The target was the secretion system C-terminal sorting domain-containing protein from Candidatus Coatesbacteria bacterium RBG_13_66_14.

Target sequence: MNFPGPRGKLALSVYPSPASGSFTVDYTLPVDGRISISLYDLSGRRVATLLDEETAAGRHELTYDASPLLPGVYLVHFDTDAGSLTRRVVVAR

Starting nanobody, numbered sequentially along the chain: QVQLQESGGGLVQAGGSLKLSCTASGLTFSDYAFGWFRQIARKKREFVASITSSGGSTNYLDSVKGRFIISRDDAKNTLYLQMNSLKPEDTAVYYCAAADDDEYLGLPIMYSYWGQGTQVTVSS

Folding the sequences together gives this model.
Amino acid sequence: MNFPGPRGKLALSVYPSPASGSFTVDYTLPVDGRISISLYDLSGRRVATLLDEETAAGRHELTYDASPLLPGVYLVHFDTDAGSLTRRVVVAR
Amino acid sequence: QVQLQESGGGLVQAGGSLKLSCTASGLTFSDYAFGWFRQIARKKREFVASITSSGGSTNYLDSVKGRFIISRDDAKNTLYLQMNSLKPEDTAVYYCAAADDDEYLGLPIMYSYWGQGTQVTVSS
Repeated sequence: MNFPGPRGKLALSVYPSPASGSFTVDYTLPVDGRISISLYDLSGRRVATLLDEETAAGRHELTYDASPLLPGVYLVHFDTDAGSLTRRVVVAR
Repeated sequence: QVQLQESGGGLVQAGGSLKLSCTASGLTFSDYAFGWFRQIARKKREFVASITSSGGSTNYLDSVKGRFIISRDDAKNTLYLQMNSLKPEDTAVYYCAAADDDEYLGLPIMYSYWGQGTQVTVSS
């Protein structure tokens, strides 16, 4: 009956930054679809795939354990059929 | 929905000038940083120039510094690239792109929105 209409605008937040253990990826998907969330270093190399799956429209959250990562700036990339967003996160000791 | 539309490309002789424009819609222009990238077939998109959301900081690929000038007119929702002293190696498809972060603007992954590109061809 209802469209798979937007349950919110495409959105991405990553916190805390700096993160010393884990960080939360808070993301909003406007329409059901396949998404990926990946972590890149500043050289552009993918260092992790956090999620790659069919996801229902709406607001979601995941927690990633960053303790194995070297301290530095990383980029969280959220990729969907509706577009993509990237957020910085600082990993500290 | 956000749309970026480039214009101003074309054929020009070496030593000539072109001015590219990128008109943006569907976003609050002043909240975004912008970049210009270029691509030659079979190669990765190469950073050309960036400008922060406030317009207070610009950055350039070393080989275009002093020849190219990025600017923005927030009242017209338009980004520009003035290209002077053009060389055959500047031949490429030029793309504008928008990011809602002022940092690391040399990295294509920072940009959420991209135009379709405009061809610049510099003949020797």

All structures and binding effects described here were predicted by computation, and none was measured.

The first trial introduced M110A, and next to the starting design this variant was predicted to bind the target less well. M110, in the binder's CDR3 loop, had lain against the target's L75 and T86, whereas alanine only grazed T86. Nearby contacts shifted: the salt bridge to the target's R88 passed from the binder's D101 to E103, Y104 reached the target's L75, and Y111 formed a backbone hydrogen bond with the target's S84. These gains apparently did not make up for the long, flexible methionine that had covered this part of the strand surface. The starting design remained the current lead.

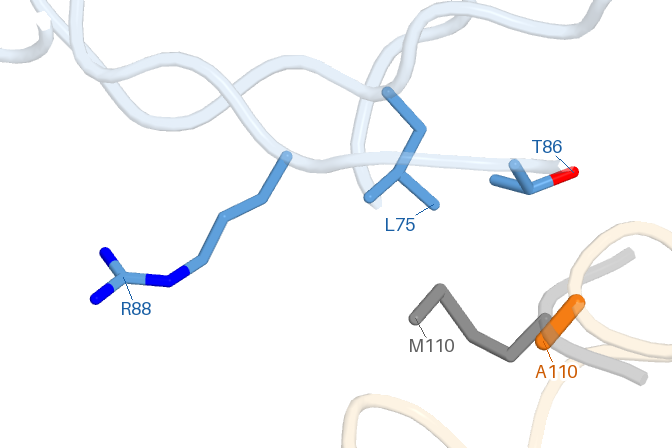
Close-up of M110A beside the target's L75, T86 and R88, with the old side chain in gray, the new one in orange and target residues in blue. Only one of the repeated predictions is pictured each time, with dashes for its possible hydrogen bonds; the description keeps to bonds found in a majority of the models.

For D100Q+S112L, predicted affinity was far lower than that of the current lead. The binder's D100 had formed a salt bridge with the target's R87, and S112 had hydrogen-bonded to the backbone of the target's S84. Glutamine lacks the charge for the first interaction and leucine the hydroxyl for the second. The variant could not be placed reliably on the target, so the trial did not show which mutation was responsible, and neither was kept.

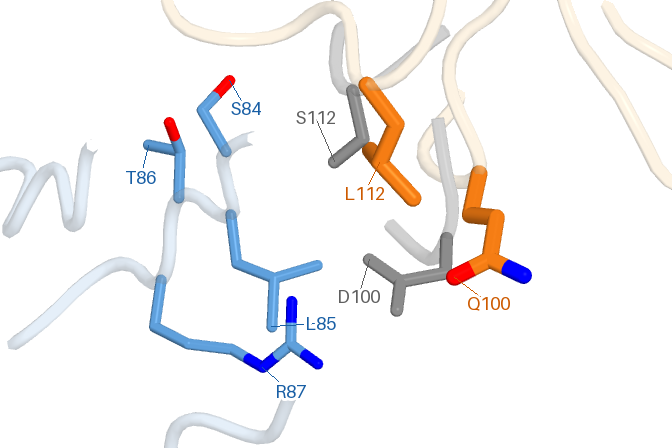
Close-up of D100Q+S112L with the target's S84, L85, T86 and R87.

D101E+P108E gave what was likely, by prediction, a better binder than the current lead. At binder position 101, aspartate had paired with the target's R88, while glutamate, one methylene longer, paired with R87. The binder's E103 exchanged its packing against R88 for a salt bridge, so both arginines still had acidic partners. The binder's I109 also gained contact with the target's L75 and a backbone hydrogen bond to H77. Position 108 made no persistent contact as either proline or glutamate, but removing a proline can alter a loop's shape, so the gain could not be assigned to D101E alone. Both mutations were carried forward.

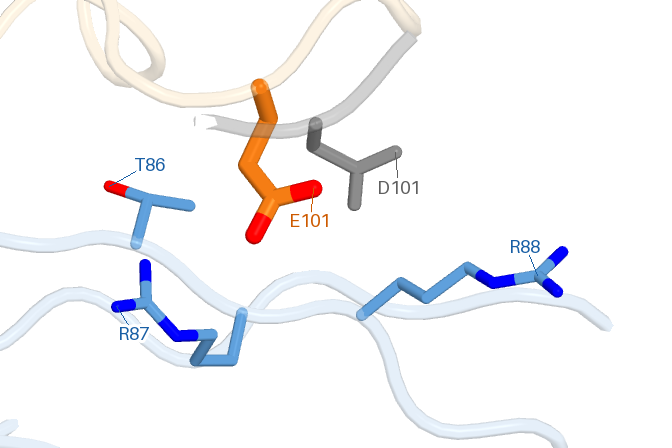
Close-up of D101E with the target's T86, R87 and R88.

L107N+S112F was evaluated next and was predicted to bind far more weakly than the current lead. The binder's L107 had made a hydrophobic contact with the target's L42, for which a polar asparagine is poorly suited. Phenylalanine at 112 put a bulky ring in place of the hydroxyl that had bonded to the target's S84 backbone. Either change could have been damaging, but no dependable model of the complex emerged to distinguish them, and the pair was discarded.

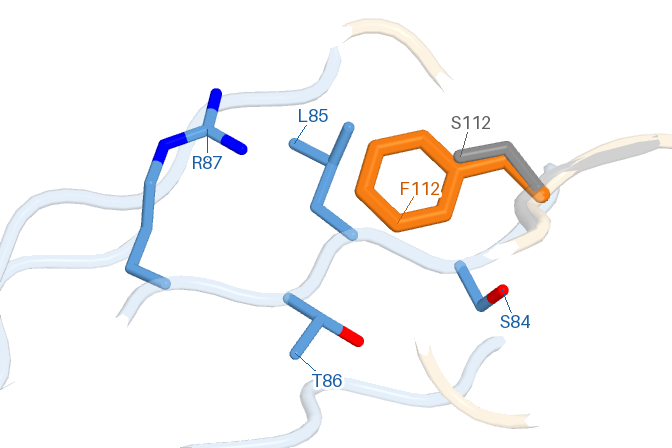
Close-up of S112F, with the variant laid onto the earlier design's pose, beside the target's S84, L85, T86 and R87.

Next to the current lead, the Y104G variant was modelled as binding far worse. The binder's tyrosine had rested against the target's L42 and V73, and glycine kept only a faint contact with L42. The binder's E101 traded its salt bridge with the target's R87 for a hydrogen bond to the R88 backbone, and I109 lost its backbone bond to H77. New contacts from the binder's E103 to R88 and from L107 to G44 did not compensate. The ring probably both covered a hydrophobic patch and steadied the surrounding loop. Y104 was retained.

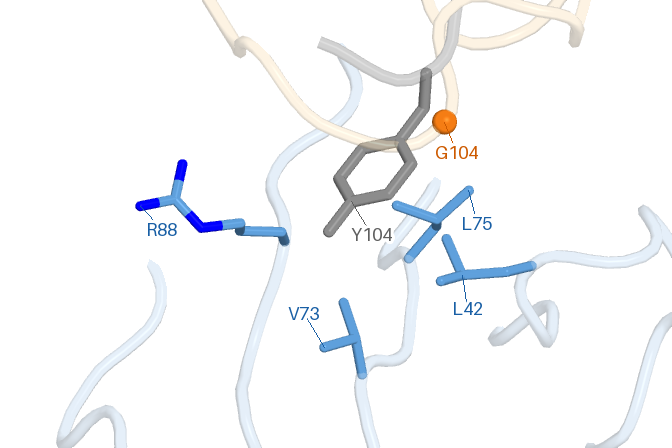
Close-up of Y104G with the target's L42, V73, L75 and R88.

With S112L alone, computed affinity was far below that of the current lead. In place of a complex in which the binder's serine bonded to the target's S84 backbone, the prediction gave no trustworthy arrangement. This mutation was therefore damaging by itself, whether through the missing hydroxyl or the added bulk, and it was dropped. The result suggested that position 112 could account for both earlier paired losses, leaving the individual effects of D100Q and L107N unknown.

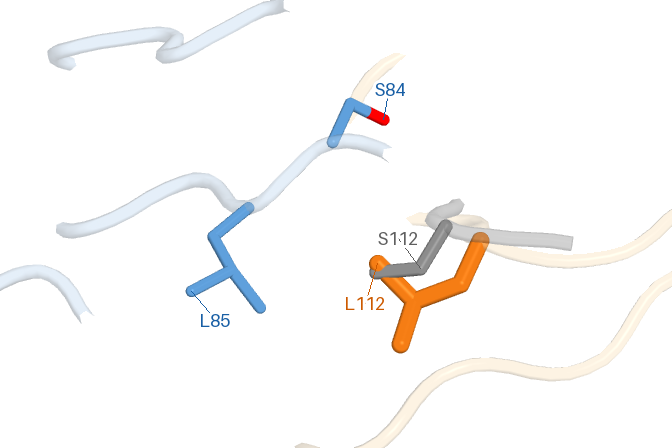
Close-up of S112L with the target's S84 and L85.

E103Y yielded a binder predicted to be better than the current lead. The binder's glutamate had formed a salt bridge with the target's R88. Tyrosine instead lay against that arginine and hydrogen-bonded to its backbone, while the binder's E101 gained close contact with the target's R87. Arginine offers a long aliphatic stem and a flat guanidinium group as well as a charge, and an aromatic ring can settle against either. That fit, together with the backbone bond, seemed to be worth more than the ion pair. The mutation was carried forward.

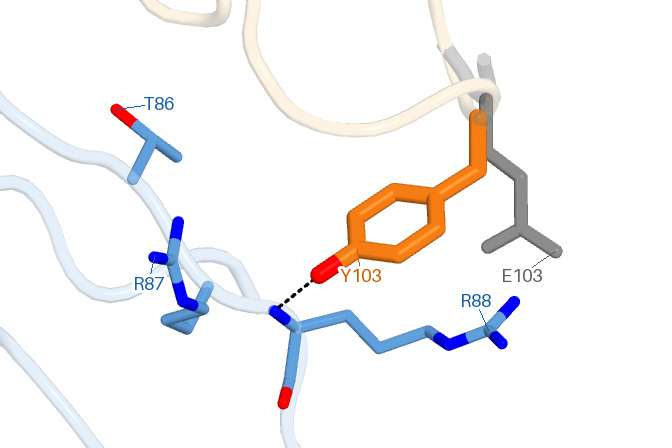
Close-up of E103Y with the target's T86, R87 and R88.

G106Y was then evaluated and was expected to bind more strongly than the current lead. The binder's glycine had made no lasting contact with the target. Tyrosine leaned against L42, in a target loop, and hydrogen-bonded to its backbone, and the binder's Y104 extended its contacts to the target's L75. An unused position had thus acquired both a nonpolar and a polar interaction, which plausibly explained the gain. This variant became the current lead.

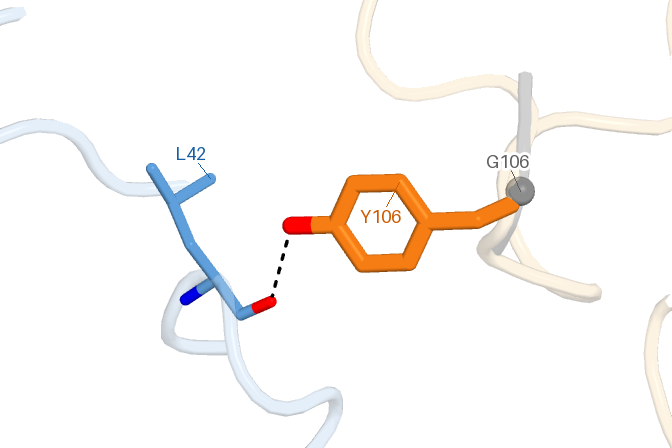
Close-up of G106Y with the target's L42.

Compared with that lead, the Y103S variant was predicted to bind less well. Serine still formed a hydrogen bond with the target's R88, but the ring's contact and the bond to the backbone were gone, as was the packing of the binder's E101 against the target's R87. A hydroxyl on so short a side chain appeared to be insufficient, and tyrosine was kept.

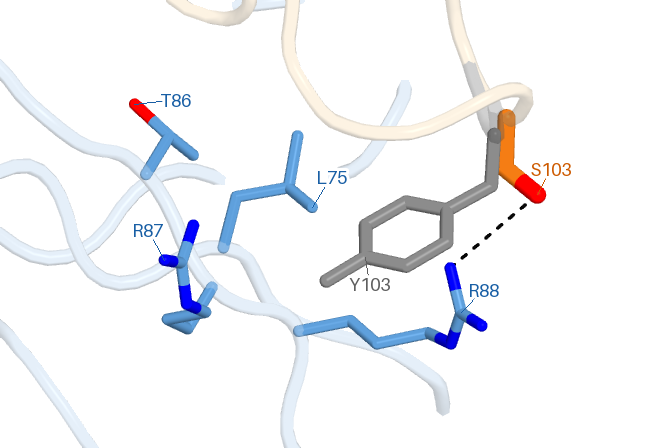
Close-up of Y103S with the target's L75, T86, R87 and R88.

For I109L, predicted affinity was similar to that of the current lead. The binder's isoleucine had contacted the target's Y40, L75 and H77, while leucine contacted Y40, L75 and T86. Both kept the backbone hydrogen bonds to H77 and T86. The site seemed to accept either branching pattern in a hydrophobic side chain of this size. With no clear gain, I109 stayed.

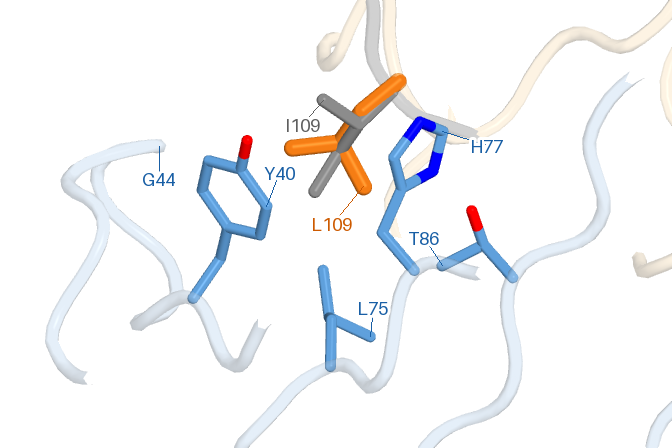
Close-up of I109L with the target's Y40, G44, L75, H77 and T86.

Y103T was, by prediction, likely a poorer binder than the current lead. Threonine scarcely reached the target's R88, so the binder lost both the ring contact and the hydrogen bond to that residue's backbone. As with serine, the side chain was probably too short to stand in for tyrosine, and the mutation was not adopted.

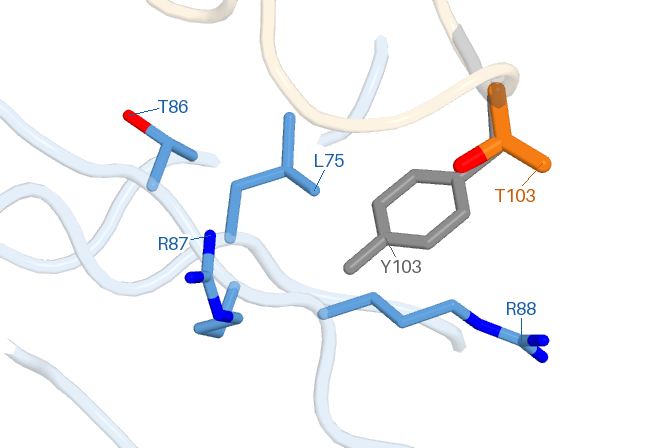
Close-up of Y103T with the target's L75, T86, R87 and R88.

On evaluation, Y103W+Y106W was predicted to bind far more weakly than the current lead. The binder's W103 still lay against the target's R88 but made no bond to its backbone, and W106 retained only a marginal contact with the target's L42, also without the backbone bond. The binder's E101 no longer nestled against the target's R87. Tryptophan is larger than tyrosine and carries its hydrogen-bond donor in a different place, so aromatic character alone was apparently not enough. The loss could not be divided between the positions, and both tyrosines were retained.

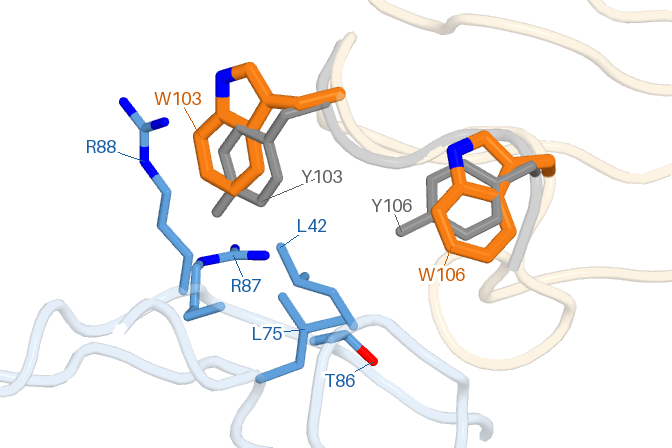
Close-up of Y103W+Y106W with the target's L42, L75, T86, R87 and R88.

Relative to the current lead, the Y104W+S112T variant bound far worse in the prediction. The binder's W104 kept the contacts with the target's L42, V73 and L75 and added R88. T112 preserved the bond to the target's S84 backbone and also pressed against that residue, and the binder's Y111 gained a backbone bond to it. The only interaction lost was the hydrogen bond from the binder's Y103 to the R88 backbone. The contacts did not readily explain so large a decline, although crowding by either larger side chain was possible. Neither mutation was kept.

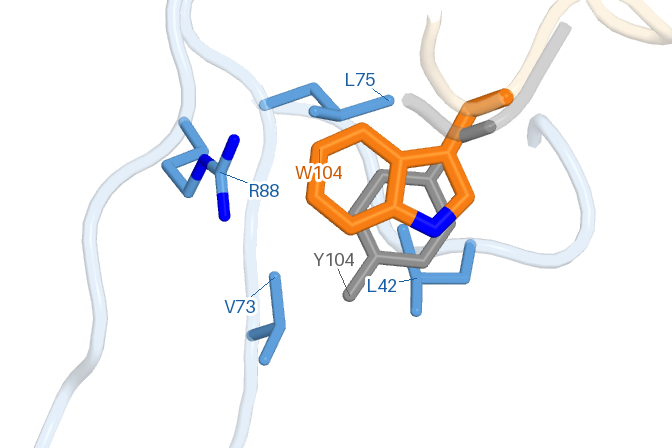
Close-up of Y104W with the target's L42, V73, L75 and R88.

With Y104F, computed affinity was about the same as that of the current lead. Phenylalanine met the target's L42, V73 and L75 just as the binder's tyrosine had. Taken with the glycine result, this implied that the ring mattered at position 104 and the hydroxyl contributed little. The current lead was unchanged.

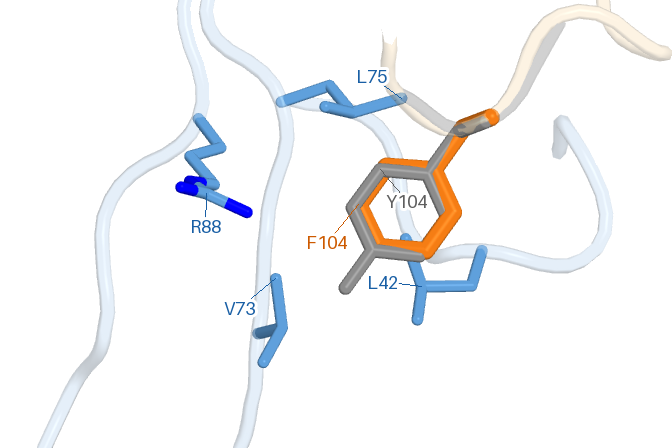
Close-up of Y104F with the target's L42, V73, L75 and R88.

L107Y+I109H gave what was predicted to be a far poorer binder than the current lead. The binder's L107 had touched the target's L42, and I109 had sat against Y40, L75 and H77 while forming backbone bonds to H77 and T86. No reliable binding mode was found for the variant. A larger ring at 107 or a polar imidazole at 109 could each have disturbed the hydrophobic fit, but their effects were not separated, and both were rejected.

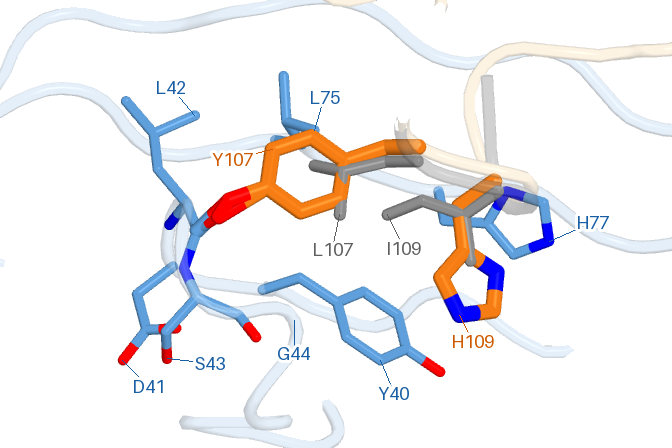
Close-up of L107Y+I109H with the target's Y40, D41, L42, S43, G44, L75 and H77.

Y103R was evaluated and was expected to bind more weakly than the current lead. The binder's arginine still lay along the target's R88, but it lost the backbone hydrogen bond and brought two positive charges close together. The binder's E101 also lost both its salt bridge and its packing with the target's R87. Unlike serine and threonine, arginine had ample length, so charge repulsion and the missing bonds were the likelier causes. Tyrosine again stayed.

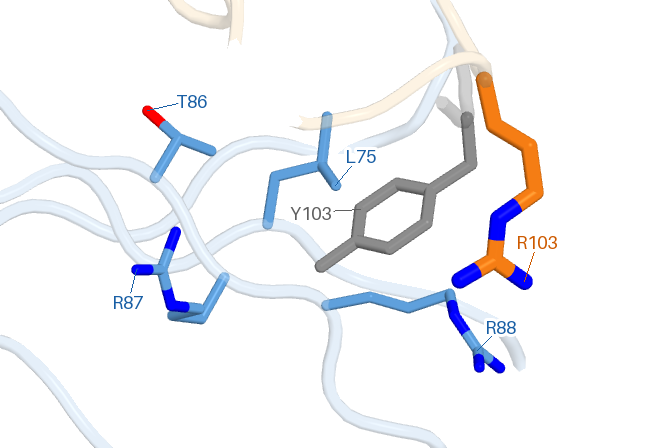
Close-up of Y103R with the target's L75, T86, R87 and R88.

The best design overall therefore carried D101E+E103Y+G106Y+P108E. Its interface was modelled with confidence, and it was predicted to bind far better than the starting nanobody.

Final sequence: QVQLQESGGGLVQAGGSLKLSCTASGLTFSDYAFGWFRQIARKKREFVASITSSGGSTNYLDSVKGRFIISRDDAKNTLYLQMNSLKPEDTAVYYCAAADEDYYLYLEIMYSYWGQGTQVTVSS

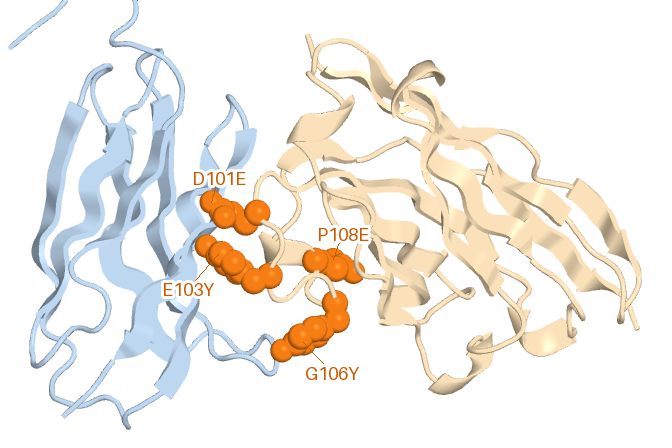
The whole final complex, with the target in pale blue, the binder in pale orange and the side chains that differ from the start as orange spheres.

Taken together, the predictions favored a CDR3 that matched the target's arginines, covered its hydrophobic surface and hydrogen-bonded to its backbone. The acidic binder residues D100 and E101 paired with the target's R87, although neither was tested in isolation. Tyrosine was preferred at binder position 103, against the target's R88, and improved on glycine at 106, against L42, in each case combining close contact with a bond to the target's backbone. The patch formed by the target's L42, V73 and L75 suited tyrosine or phenylalanine at 104, with L107 alongside L42. Isoleucine or leucine served at 109, beside the target's Y40 and L75, and methionine was preferred to alanine at 110, over L75 and T86. Position 112 was best left as a small serine bonded to the target's S84 backbone.

The predictions disfavored stripping the side chain at 104 or 110, placing a short or positively charged residue at 103, and putting leucine at 112. Every variant that enlarged position 112, replaced L107, put histidine at 109 or exchanged an interface tyrosine for tryptophan also fared far worse, though apart from S112L these mutations were seen only in pairs.